The binder, a 64-residue minibinder, covered an exposed β-strand and the neighbouring helices of a calcineurin-like phosphoesterase domain-containing protein, a surface that mixes charged, polar and hydrophobic side chains. All structures and effects described here were computed, and none was measured in an experiment.

Target sequence: MTTIQIISDLHLEEDDDYEHFIIEPRTKYLALLGDIGNVDTQQDKCLGFLRAQLRKFRIVFFVPGAQEVHGSTWDKVTQILSDFEDDTRQDGSLLGEFVLLDKRAFQIPKTNTFILGCSLFSSLRCTSDDRPMERPSQSLRTKQGNMSDHHRAHVRDLEWLNDTVVSLEEESGHEAAFRMAIFTHWSPSRDERAVDPRFVDESYKCGFSTDLSREECFVNRGVVLWAFGHTHYNCDFLADRGPDAFGAVPPIRLLANQRGYRLEPAVGFDGDKTVDI

Starting binder: SLGRRRKSFIRRGPDPNLWIKYTVLEIDGELYLRVNRFVRNPRTGSLEVRIERFRITEDEIPHP

Modelled complex:
């Protein structure tokens, strides 16, 4: 059994809050699922916040979201975070391990528990996603493959998730206590329990969340948890899955634990929230 | 499942913390190579897996 503390959408870039928000460690592992802060334009403060978590947690998993990249590019932010990851692995470091989840899978030491993560993006672009540096492009449904960078990234991340879930099941799926958890920033679900009823139309029209409920990465029995952010609508529920070749498949847990903005907080945020995997 | 698996093998080098699994897949008559790169952190013992898939031709199939 592996216990993980899960938090997203802290929005520390708002009011320059990096030094004032304190995460109390409730377990060894922390997952930060995007929109934590601005990695490039507020680099020293954002990395300082991450370093403070590494003094308190043995492993910090990090998924980039849109606010990480605001005023910058995905390539630049990914490089900054990859360099930070490398630095925390140097000899003599007393810090915990930083794990950048950009199409990465990670086996928790001494367990058969795997963490898979990527930003995921969405199949359609919505207004809240217009903050990235790149200009919006036409719908992903154009015939000639002139897909937006946002949709292209979604297709790549989804393909990676499906391939990775299958690959890990082939390698380890018959071993005792094999489990996978998926961490993303963008949402995999349009279940009514995962969508703010005030924004149902936006969810459909702009891909605020994507319905992945029929994808291998969602229906595979080894996947027990999918945690995410971005929606600013918190949830923690079990979604039913159909049977597979081995019989009944237990439901998957869908979880979002998001702080939101200071003047528009997400209801039910719990900085101490943990899950057992 | 994502395609038909034609062959699979592991390649190990001199660094025991690094190894690669190759899987050749056929999807809709096209060949793909799935490459799983395993990286063990020698300080912590943790294991990372990076998985990529590439379109290939028959003559690009890797051998053990």

The binder's fourth strand ran along the target's strand, with backbone hydrogen bonds from Leu47 and Val49 to target Gln107 and Ala105. The starting design served as the first running best.

Round 1 combined Arg5Val and Glu48Trp. Binder Arg5, in the first strand, had grazed target Glu170, while Glu48, in the fourth, had formed salt bridges with target Arg89 and Arg104. Computed binding was essentially unchanged, and neither swap was kept. Val5 made no lasting contact, and Trp48 lay against target Val99, Arg104 and Phe106. The added nonpolar contact may have offset the lost salt bridges.

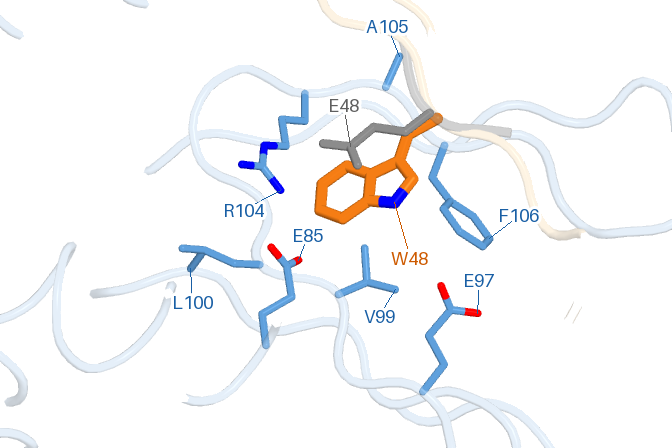
Glu48Trp is shown with the old side chain in gray, the new one in orange and target residues, including Val99, Arg104 and Phe106, in blue. Each close-up shows one of several predicted models, with close polar atoms joined by dashes; the text counts only contacts that most of the models share.

In round 2, Ile51Val shortened a fourth-strand side chain that had rested on target Thr164. Computed binding went up, and the variant became the running best. Val51 retained that contact and formed a backbone hydrogen bond to target Trp160, while binder Arg53 settled against target Asp163. Removing one carbon may have let the strand sit closer to the helix.

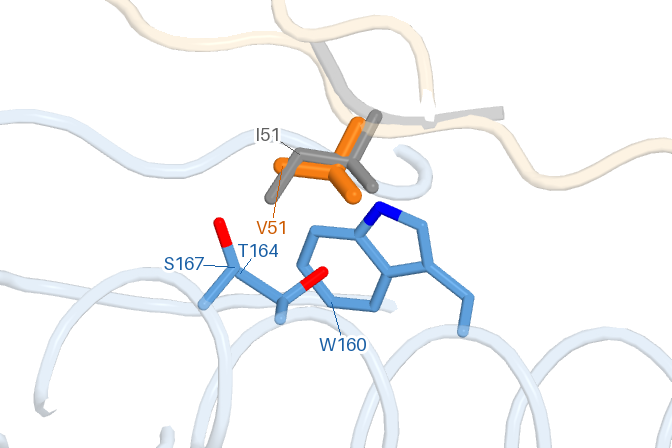
Ile51Val is shown beside target Trp160, Thr164 and Ser167.

Round 3 paired Leu2Arg with Arg50Phe. Binder Leu2, in the N-terminal loop, had touched target Val166, and fourth-strand Arg50 had lain against the like-charged target Arg104. Computed binding held level, so the running best stayed. Arg2 added salt bridges to target Glu169 and Glu216, and Phe50 met Arg104 without charge repulsion. These apparently favorable contacts did not explain the lack of gain.

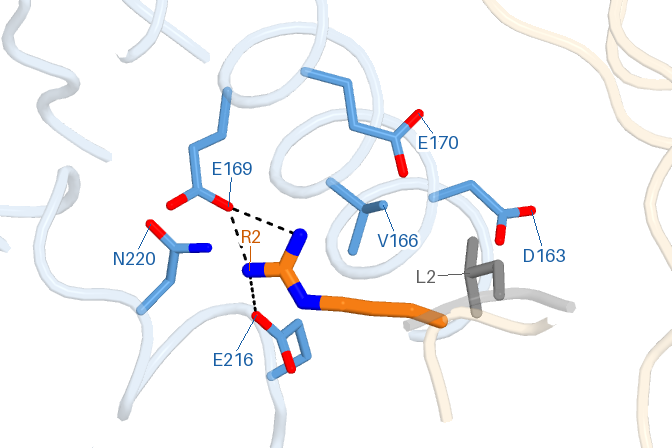
Leu2Arg is shown with nearby target residues, including Val166, Glu169 and Glu216.

Round 4 introduced Ser46Glu and Arg50Pro into the fourth strand. Ser46 had hydrogen-bonded to target Glu97 and touched target Phe106 and Pro109, while Arg50 had adjoined target Arg104. Computed binding went down sharply, and both swaps were dropped. The variant could not be placed reliably on the target. Glutamate may have repelled Glu97, and proline, which lacks a backbone NH, may have distorted the strand, but their effects were not separated.

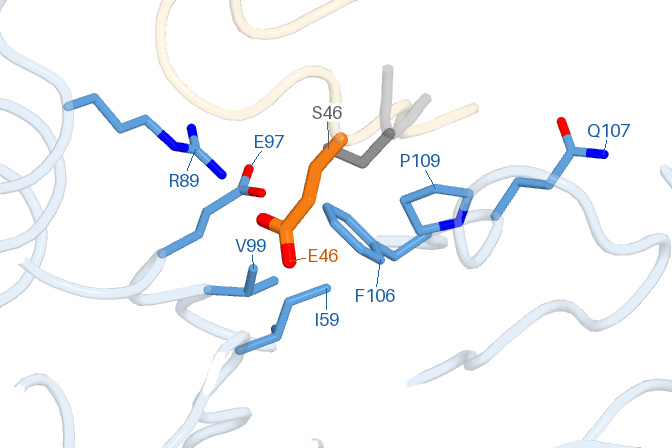
Ser46Glu, overlaid on the earlier design's pose, is shown near target Glu97, Phe106 and Pro109.

Glu48Ser, alone in round 5, replaced the glutamate that had bridged target Arg89 and Arg104. This swap sent computed binding up and was carried forward. Ser48 lay against Arg104 and hydrogen-bonded to it, and binder Arg50 gained a hydrogen bond to the backbone of target Asp102. A compact polar group probably fitted this spot better, and exposed salt bridges often yield little once the cost of shedding water is paid.

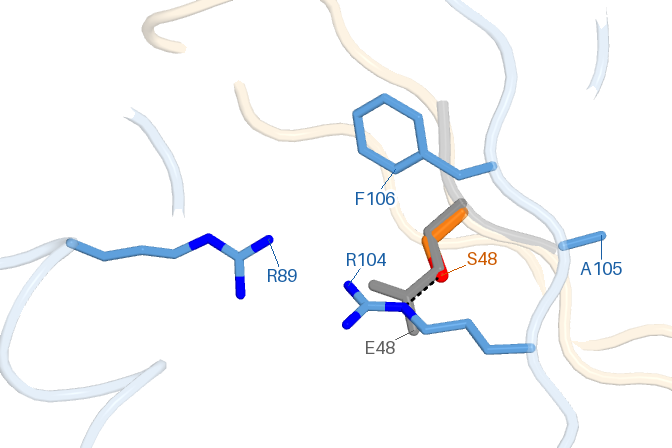
Glu48Ser is shown with target Arg89, Arg104, Ala105 and Phe106.

Round 6 brought together Arg5Ile and Arg50Phe. In the running best, Arg5 had formed a salt bridge with target Glu170, and Arg50 had hydrogen-bonded to the backbone of target Asp102 and Lys103 while sitting close to target Arg104. Computed binding went up by a large margin, giving a new running best. Ile5 only brushed Glu170, and Phe50 rested against Arg104. An aromatic ring plausibly suited that arginine better than a second positive charge did. However, Arg50Phe had brought no net gain in round 3, so its partner swap or the presence of Ser48 may also have mattered.

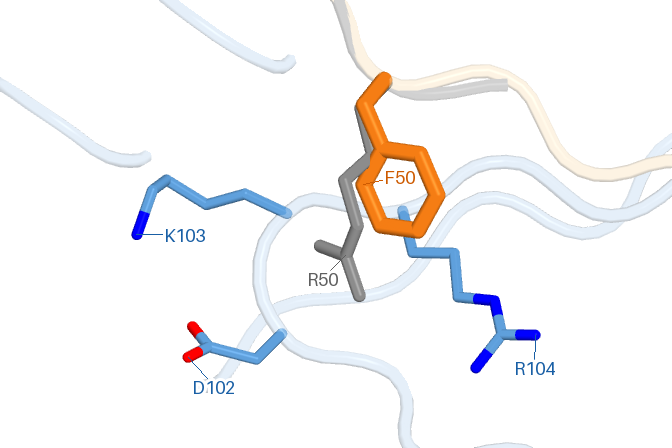
Arg50Phe is shown next to target Asp102, Lys103 and Arg104.

In round 7, Phe50His changed the ring lying on target Arg104. Computed binding went down, and Phe50 was retained. His50 still touched Arg104, but its smaller, more polar ring was probably a poorer partner for the arginine's flat, charged end.

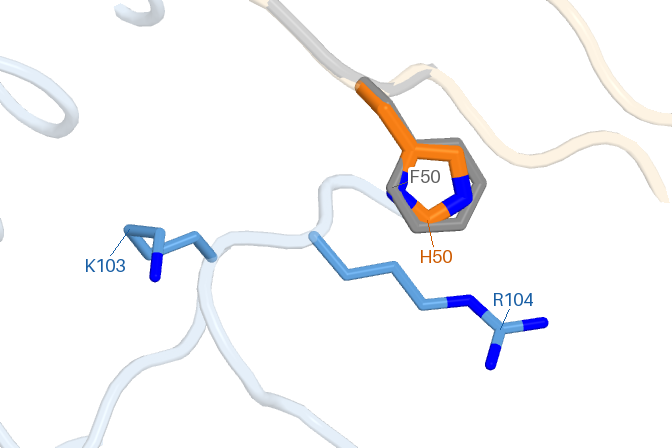
Phe50His is shown with target Lys103 and Arg104.

Round 8 tested Ser1Thr at the binder's N-terminus, where serine had made no consistent contact. No appreciable change in computed binding followed, and the swap was set aside. Thr1 just reached target Val166, and binder Lys21 leaned on target Glu171, contacts that were apparently too marginal to matter.

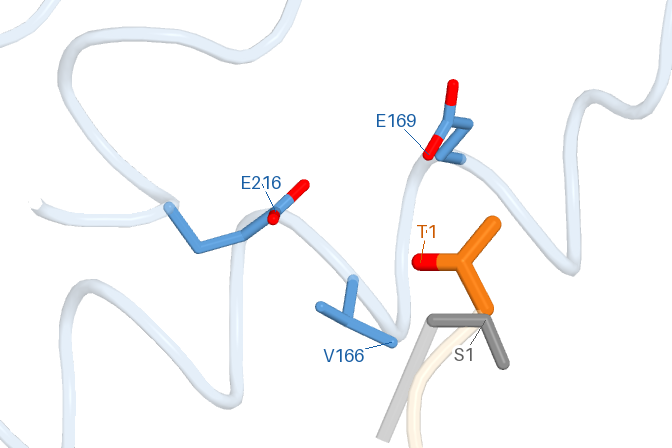
Ser1Thr is shown near target Val166, Glu169 and Glu216.

Leu47Val, in round 9, altered a fourth-strand residue whose backbone had paired with that of target Gln107. Computed binding stayed about the same, leaving Leu47 in place. Val47 preserved the pairing, as expected for a hydrogen bond that does not involve the side chain.

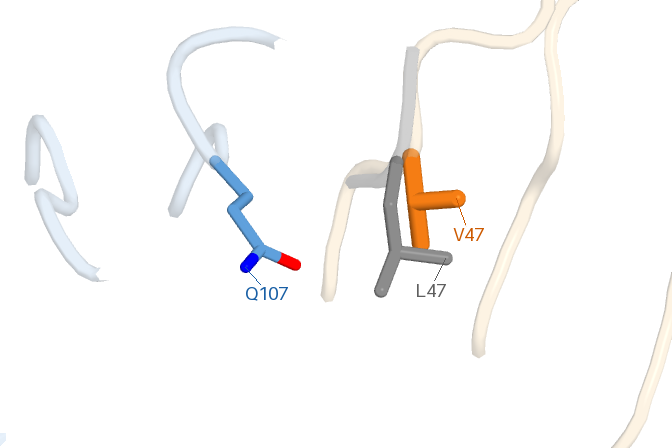
Leu47Val is shown beside target Gln107.

Round 10 used Phe50Asn to replace the ring against target Arg104 with a small amide. Computed binding went down steeply, and the running best stood. Asn50 hydrogen-bonded to the backbone of target Lys103 but no longer lay on Arg104. Together with the histidine result, this suggested that a broad nonpolar face was worth more here than an extra hydrogen bond.

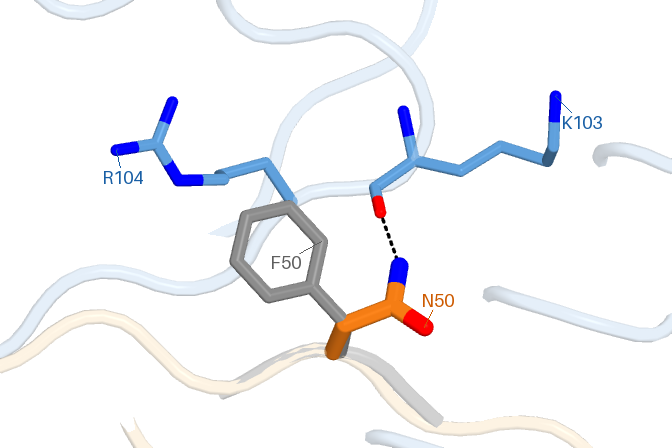
Phe50Asn is shown with target Lys103 and Arg104.

Round 11 combined Arg34Glu and Phe50Ile. Arg34, in the binder's third strand, had touched target Ser167 and formed a salt bridge with target Glu170, while Phe50 had covered target Arg104. The pair drove computed binding far down and was discarded. No dependable bound arrangement emerged. A negative charge facing Glu170 and the loss of the aromatic ring were both plausible causes.

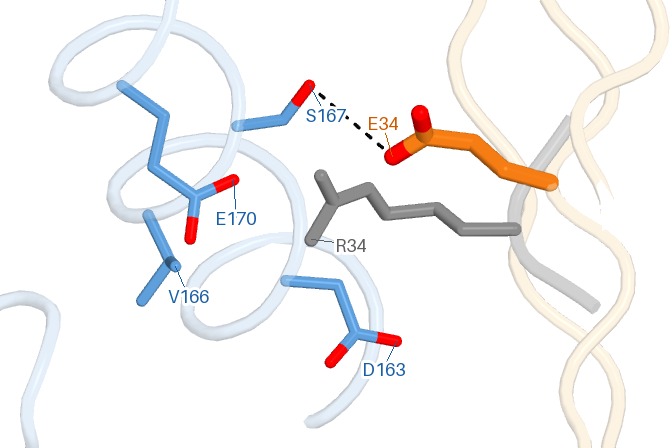
Arg34Glu is shown with target Asp163, Val166, Ser167 and Glu170.

Ser48Glu and Arg53Tyr followed in round 12. Ser48 had hydrogen-bonded to target Arg104, and Arg53, farther along the fourth strand, had formed a salt bridge with target Asp163. Computed binding went down markedly, so neither swap was adopted. The binder's position was too uncertain to assign contacts. Undoing the favorable swap of round 5 probably contributed, and leaving Asp163 without its positive partner may have added to the loss.

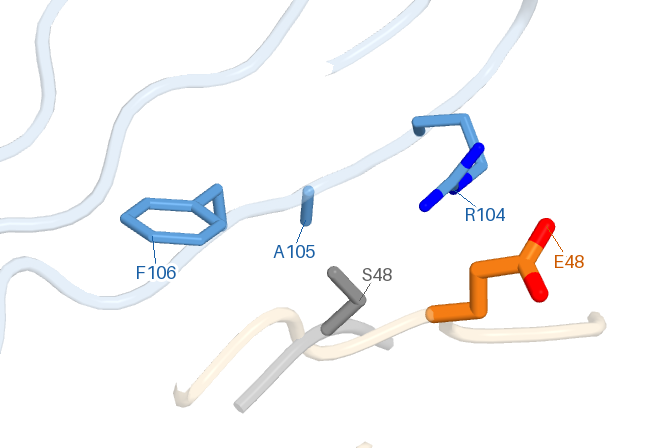
Ser48Glu is shown next to target Arg104, Ala105 and Phe106.

Round 13 applied Ser48Met and Phe50Tyr to two binder residues that had both touched target Arg104. Computed binding went down, and the running best was unchanged. Met48 reached target Val99 and Phe106 and still touched Arg104, but without serine's hydrogen bond, while Tyr50 stayed against that arginine. Binder Asn41 also lost its contacts with target Arg89 and Glu97. The missing hydrogen bonds may have outweighed the added packing, although neither swap could be blamed individually.

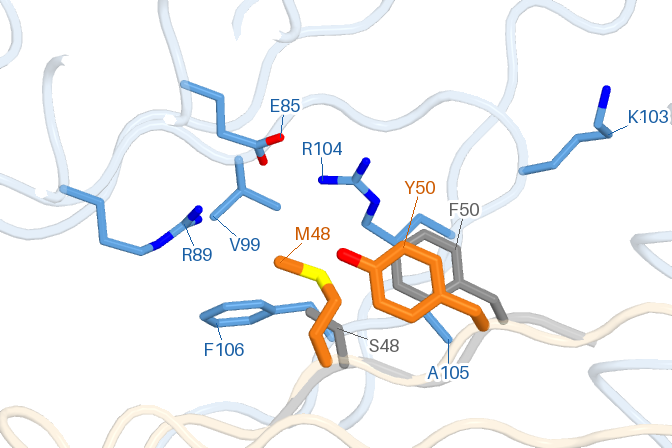
Ser48Met and Phe50Tyr are shown among target residues including Arg89, Val99, Arg104 and Phe106.

In round 14, Val39Lys placed a charge at a third-strand position that had made no persistent contact with the target. Computed binding hardly moved, and the swap was not kept. Lys39 likewise did not engage the target, which probably explained the indifference.

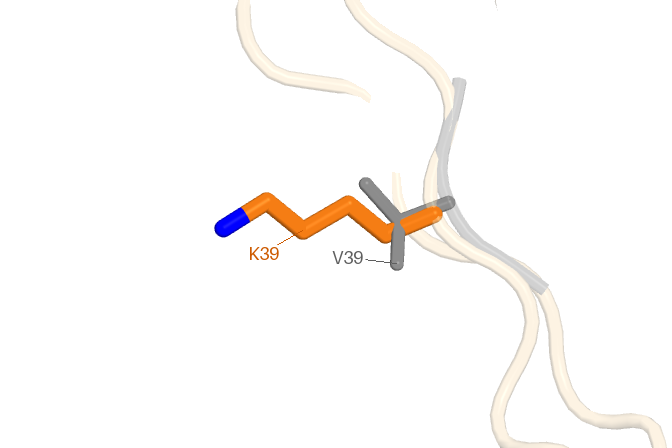
Val39Lys is shown with no target residue close enough to be drawn.

The best design overall came from round 6 and carried Arg5Ile, Glu48Ser, Arg50Phe and Ile51Val. Its computed binding was far above that of the start, and its interface was predicted with confidence.

Final binder: SLGRIRKSFIRRGPDPNLWIKYTVLEIDGELYLRVNRFVRNPRTGSLSVFVERFRITEDEIPHP

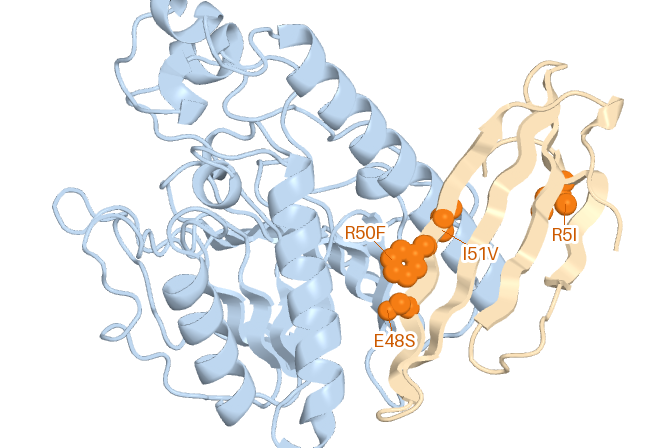
The final complex is shown with the target in pale blue, the binder in pale orange and the side chains that differ from the start as orange spheres.

The predictions favored a binder strand paired through the backbone at positions 47 and 49 with target Gln107 and Ala105. Around target Arg104, they preferred a small hydrogen-bonding serine at binder position 48 and a nonpolar aromatic ring at 50, with a compact valine at 51 against target Thr164. The best design also set positively charged Lys21, Arg34 and Arg53 opposite target Glu171, Glu170 and Asp163, and neutral polar Asn41, Thr44 and Ser46 around target Glu97, although none of these was swapped alone.

The clearest thing to avoid was a smaller, more polar residue in place of Phe50. Longer side chains at 48 showed no computed advantage. Paired swaps also argued, less directly, against proline in the pairing strand, acidic residues facing target Glu97 or Glu170, and loss of the positive charge beside target Asp163.